Minibinder design against a phage Fe2OG dioxygenase domain-containing protein

The binder covered the exposed edge of the target's N-terminal strand, along with a neighbouring strand and the side of a nearby helix. The target was the Fe2OG dioxygenase domain-containing protein of Synechococcus phage ACG-2014b, and the binder had 66 residues. All structures and binding effects here were computed, and none was measured.

Target sequence: MKKILFVENFLSQEECEFCINFFDSKMGDSFQYGDNNTTPLDLLPYEKDFSIFNERTINLCKSLYPSEYTISNNELVKWYPGISSMKLHLDFSTDIWSAIVYLNDGYYGGKTFFENTMEITPKKGSIVLFSGSKIPHGVTPLINGNRYTLAYWISENV

Starting binder: EEFEIKITEERKEGNTLIYKFEIKNDDNEADIEIVRITDDYVFIKVKGPPSALELIIKLLREFLKK

In the starting model, binder strand 4 paired with target K2, I4, F6 and E8 through backbone hydrogen bonds, while binder helix 1 lay against the target's helix. Each variant added replacements to the best binder so far, called the parent sequence.

Variant 1. The L64I form was predicted to perform on a par with the parent sequence. Binder L64, in helix 1, had only grazed target K3, and isoleucine made no lasting contact. Binder R61 gained a hydrogen bond to the backbone of target L64, while some packing elsewhere lapsed. The replacement was not kept.

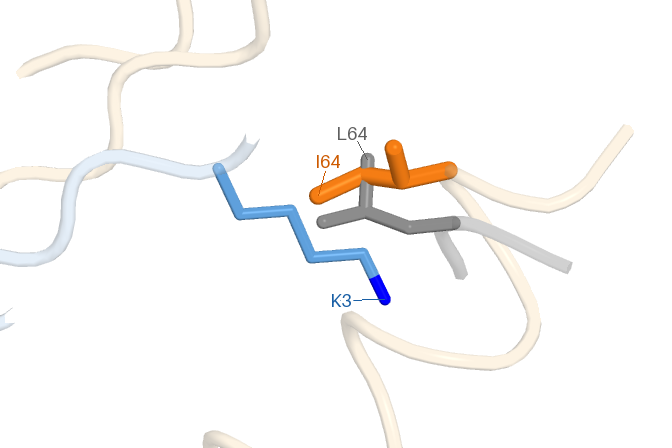
L64I near target K3, with the old side chain gray, the new one orange and target residues blue. Only one of the repeated predictions is pictured each time, with dashes for its possible hydrogen bonds; a bond that most other predictions lack is treated as absent in the text.

Variant 2. I37V+V42I+V46A+E54I made no appreciable difference to predicted binding. Binder V37, in strand 3, still rested on target T117, and I42 on target M1. Both I42 and A46 retained their backbone hydrogen bonds, although A46 lost the side-chain contact with target V7. Binder position 54 remained peripheral, and the parent sequence stood.

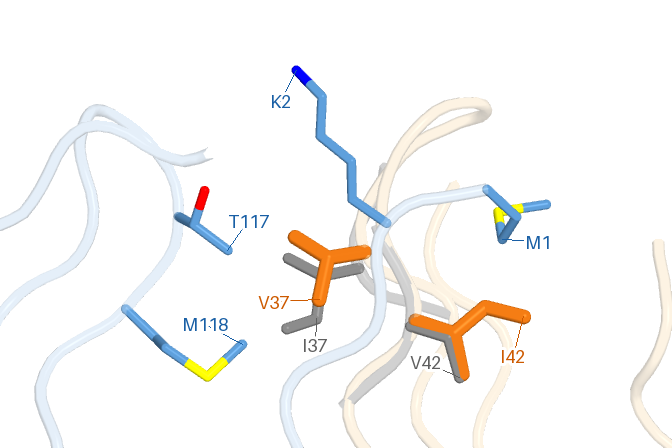
V42I and I37V with target M1, K2, T117 and M118.

Variant 3. With R36L+D40P+V42A+I44S, engagement with the target was expected to be severely impaired. No reliable complex emerged, and the set was dropped. Binder D40, V42 and I44 had all joined in the backbone pairing. Proline lacks an amide hydrogen, while alanine and serine favor strands less and offer less surface to target M1 and L5, so the pairing may have failed.

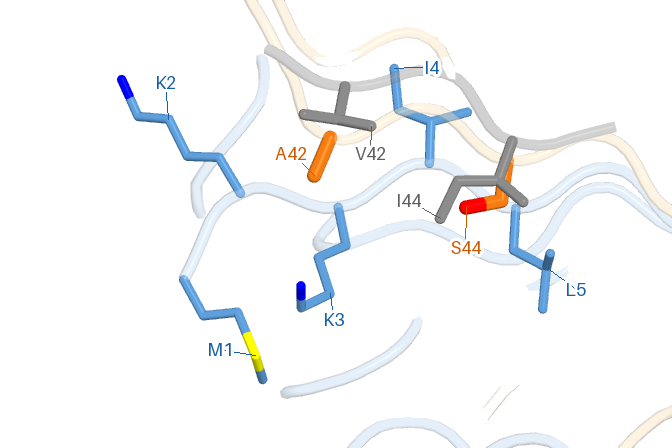
V42A and I44S beside target M1 through L5.

Variant 4. The D39F+F43V+V46Y+G48T form performed far worse than the parent sequence in prediction. The binder could not be placed with confidence, and the set was discarded. Binder F43 had covered target I4, F6 and M118, a hydrophobic patch that valine would fill less well. Tyrosine might also have crowded target V7, where binder V46 had sat.

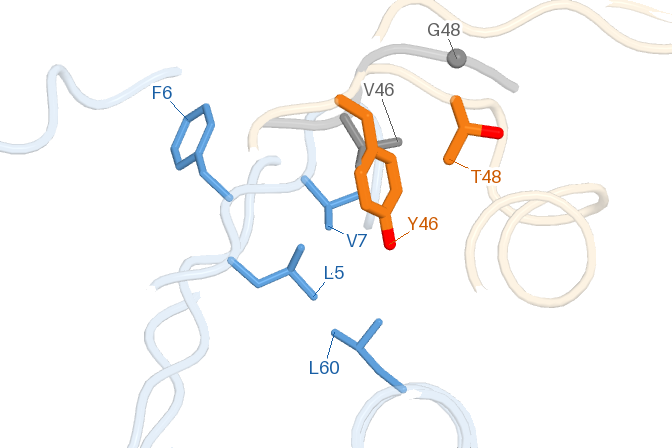
V46Y and G48T with target L5, F6, V7 and L60.

Variant 5. Y41F+V42P+F43Y+R61K made predicted binding much weaker. With no trustworthy binding mode, it was set aside. The aromatic exchanges were chemically mild, but binder V42 had hydrogen-bonded through its backbone to target K2 and I4. Proline cannot donate such a bond, which made it the likeliest cause, though it was not tested alone.

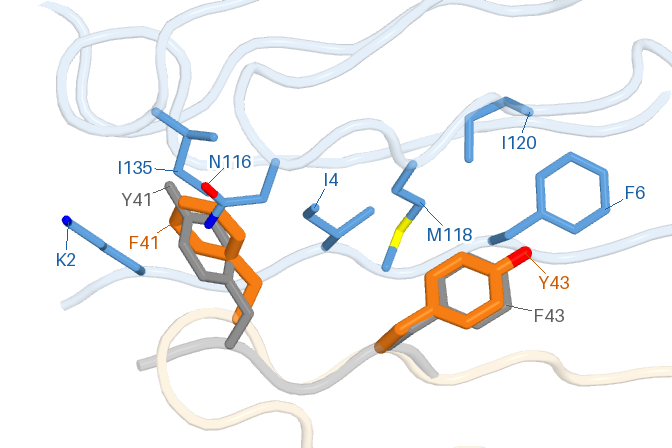
Y41F and F43Y with target K2, I4, F6, M118 and I135.

Variant 6. Taking on D40H+F43A+I44F+E54D was expected to impair engagement greatly. The binder's placement became uncertain, and the set was not kept. Alanine removed the binder ring that had covered target I4, F6 and M118. On the strand's other face, phenylalanine may have fitted poorly where binder I44 had met target L5.

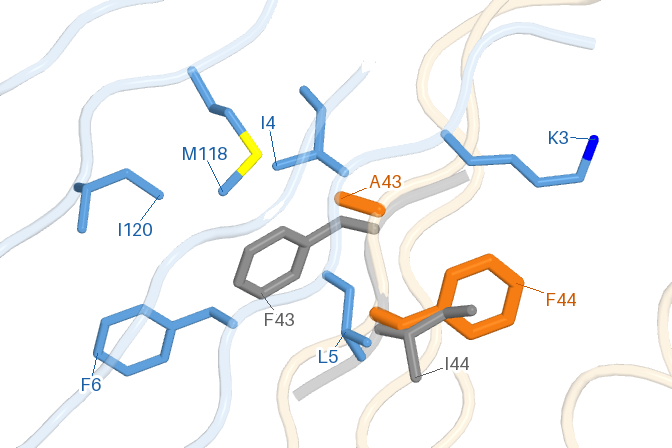
I44F and F43A with target I4, L5, F6 and M118.

Variant 7. Against the target, the D39P+Y41D+R61K+K66Q form was predicted to fare far worse than the parent sequence. It gave no dependable complex and was dropped. Binder Y41 had lain against target K2, T117 and I135. Aspartate, being short, charged and a poor strand former, probably suited that site badly, and proline could have strained the preceding binder loop.

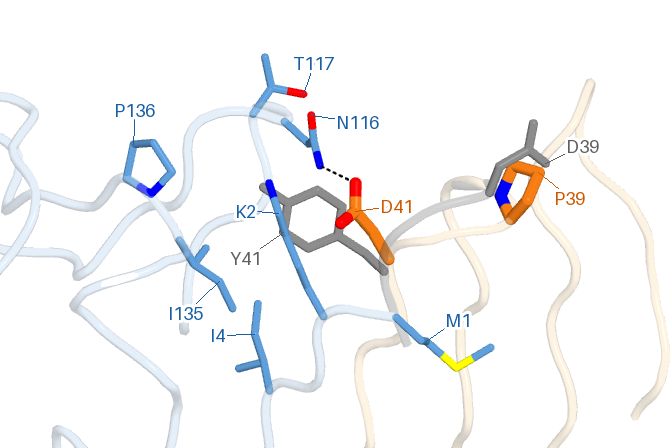
Y41D and D39P with target M1, K2, T117 and I135.

Variant 8. I37A+D39I+I44L+E54Q sharply weakened computed binding. No convincing arrangement was found, so the parent sequence stayed. Alanine shortened the binder side chain that had reached target T117, and leucine lacked the strand-favoring beta branch of binder I44. These modest changes did not clearly explain so large a loss.

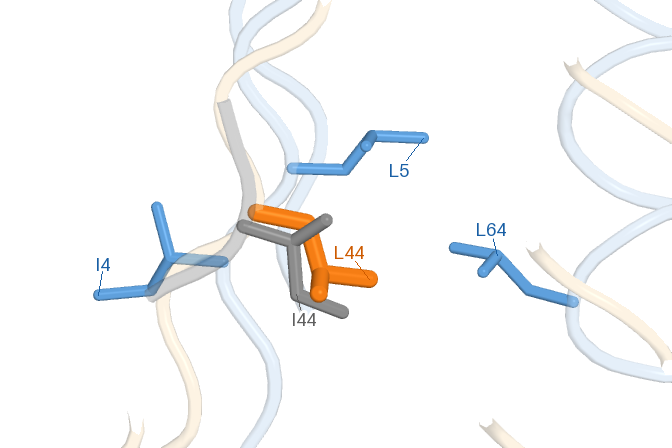
I44L with target I4, L5 and L64.

Variant 9. With V42L+E54D+R61K, engagement was predicted to be preserved. Binder L42 kept both the contact with target M1 and the backbone pairing. Binder K61 lost arginine's hydrogen bond to the backbone of target S63 and its contact with target P66, suggesting that neither was essential. The set was not carried forward.

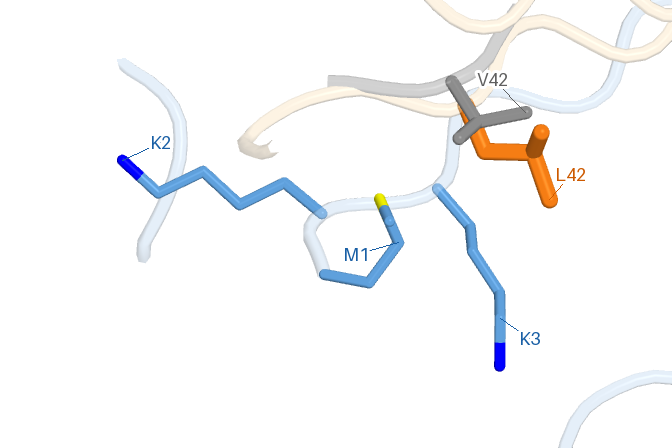
V42L with target M1, K2 and K3.

Variant 10. The R36N+Y41G+E54Q form was modelled as far inferior to the parent sequence. It lacked a credible binding mode and was discarded. Binder R36 and E54 had hardly reached the target, so suspicion fell on glycine, which removed the side chain facing target K2, T117 and I135 and probably loosened strand 4.

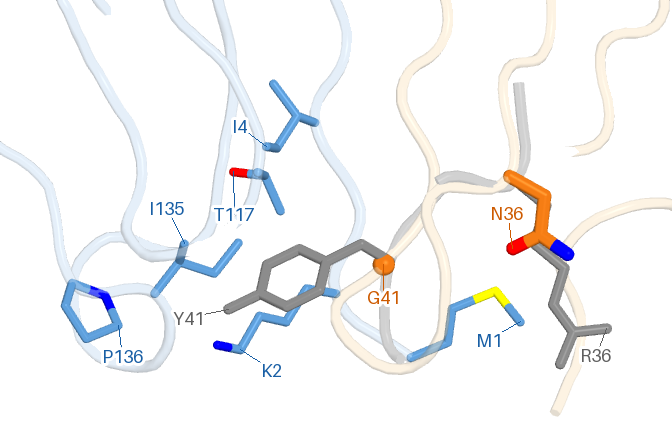
Y41G and R36N with target M1, K2, T117 and I135.

Variant 11. P50Q made predicted binding stronger. Binder P50, in helix 1, had merely brushed target N9. Glutamine hydrogen-bonded to target E15 and the backbone of target F10, and binder R36 came to rest on target M1. The longer polar side chain apparently reached partners that proline could not use. This variant became the parent sequence.

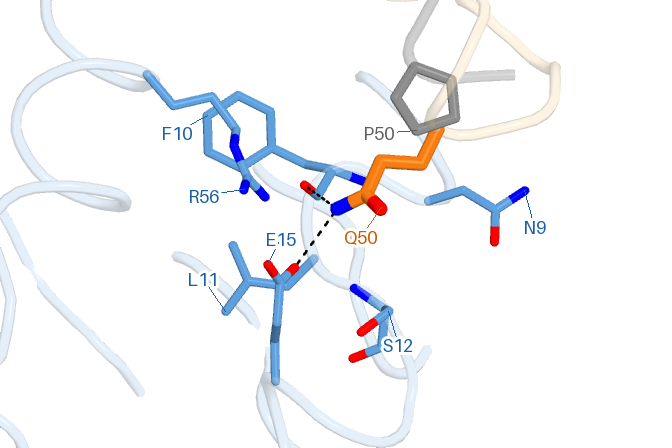
P50Q with target N9, F10 and E15.

Variant 12. Adding F43M+L53F+I57V+L60M was expected to impair engagement. Binder M43 extended its contacts to target I120, and F53 added target L60 to F10 and R56. Binder M60 stayed on target L5, but V57 lost target N59, and binder R36 and Y41 lost target M1 and T117, respectively. Broader local contact did not seem to mean a better overall fit, and the set was dropped.

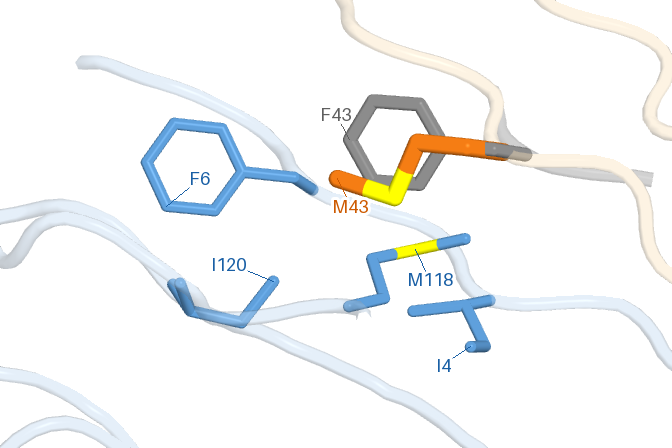
F43M with target I4, F6, M118 and I120.

Variant 13. The D40E+K45R+L53D+L60N form was predicted to perform far below the parent sequence. No reliable complex formed in the model, and it was not kept. The first two replacements conserved charge. The others put polar groups where binder leucines had met target F10 and L5, plausibly spoiling the hydrophobic face of helix 1.

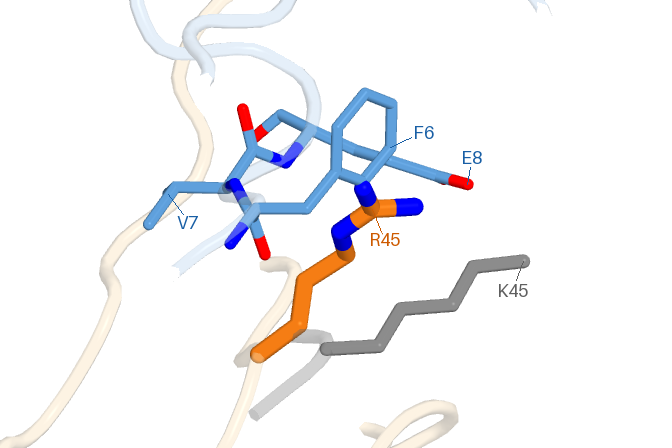
K45R, laid onto the earlier design's pose, with target F6, V7 and E8.

Variant 14. R61A left predicted binding about the same. Binder R61 had leaned on target S63, whereas alanine touched target L64, and binder E54 and K58 picked up contacts along the target's helix. As in variant 9, arginine appeared dispensable. The parent sequence was unchanged.

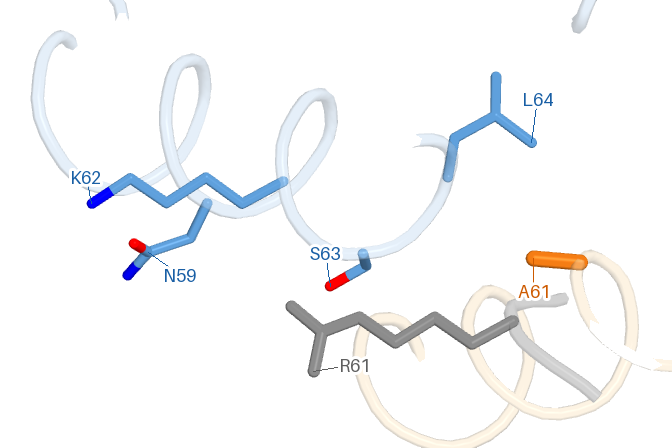
R61A with target N59, K62, S63 and L64.

Variant 15. With Y41L+V42I+F43Y, engagement was predicted to be greatly enhanced. Binder L41 lay on target K2 and I4, where tyrosine had met K2, T117 and I135. Binder I42 kept the backbone pairing, and Y43 covered the same patch as phenylalanine. Leucine may have fitted the strand edge better, but the contacts did not explain the size of the gain, and no replacement was isolated. All three entered the parent sequence.

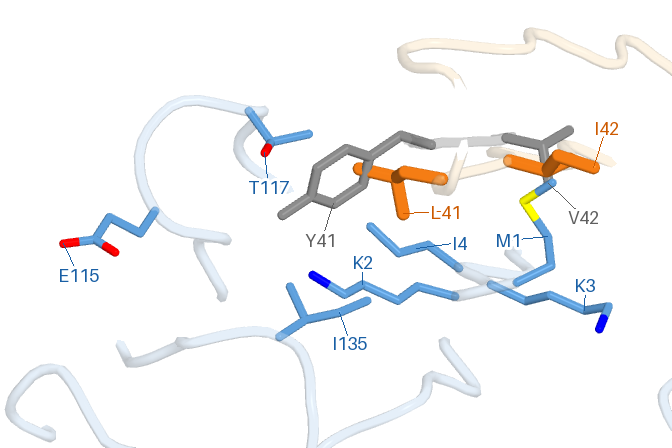
Y41L and V42I with target M1, K2, I4, T117 and I135.

Variant 16. The I37F+K45H+I57A+K58N form was predicted to outperform the parent sequence. The larger binder F37 reached target M118 as well as T117. Binder H45 stayed on target F6 and added a hydrogen bond to E8, and binder L41 gained target I135. Binder A57 largely withdrew from the target's helix, and position 58 still made no lasting contact. The gain plausibly came from the strands, though all four replacements were tested and kept together.

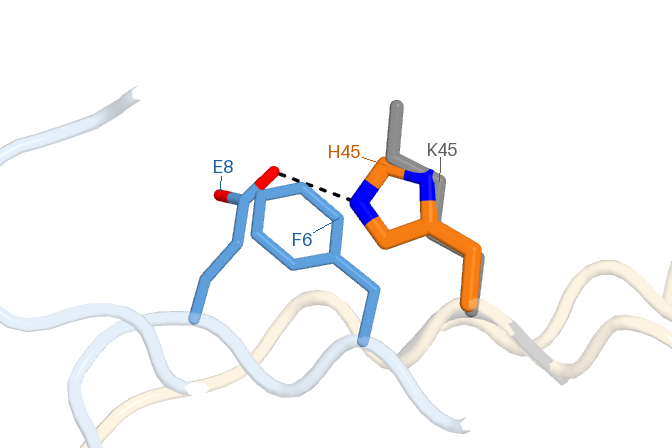
K45H with target F6 and E8.

Variant 16 was the best design overall, with a confidently modelled interface and far better predicted binding than the start. It carried I37F+Y41L+V42I+F43Y+K45H+P50Q+I57A+K58N.

Final binder: EEFEIKITEERKEGNTLIYKFEIKNDDNEADIEIVRFTDDLIYIHVKGPQSALELIANLLREFLKK

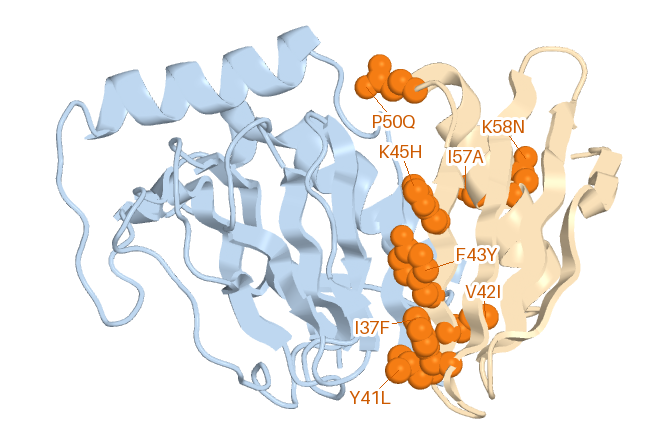
The whole final complex, with the target pale blue, the binder pale orange and side chains that differ from the start as orange spheres.

The predictions favored an unbroken binder strand, positions 40 to 46, paired with target K2 through E8. They favored leucine at binder 41, an aliphatic residue at 42, an aromatic ring at 43 over target I4, F6 and M118, and isoleucine at 44 against target L5. The best design also had phenylalanine at binder 37 and histidine at 45, facing target M118 and E8, respectively.

In binder helix 1, the models favored glutamine at 50 for hydrogen bonding to target F10 and E15, the only gain traced to a single replacement, and leucines at 53 and 60. Binder positions 54, 61 and 64 tolerated change. Although always tested alongside other replacements, the choices to avoid appeared to be proline in the pairing segment, glycine or aspartate at binder 41, small side chains at 43, departures from isoleucine at 44, and polar residues at 53 and 60.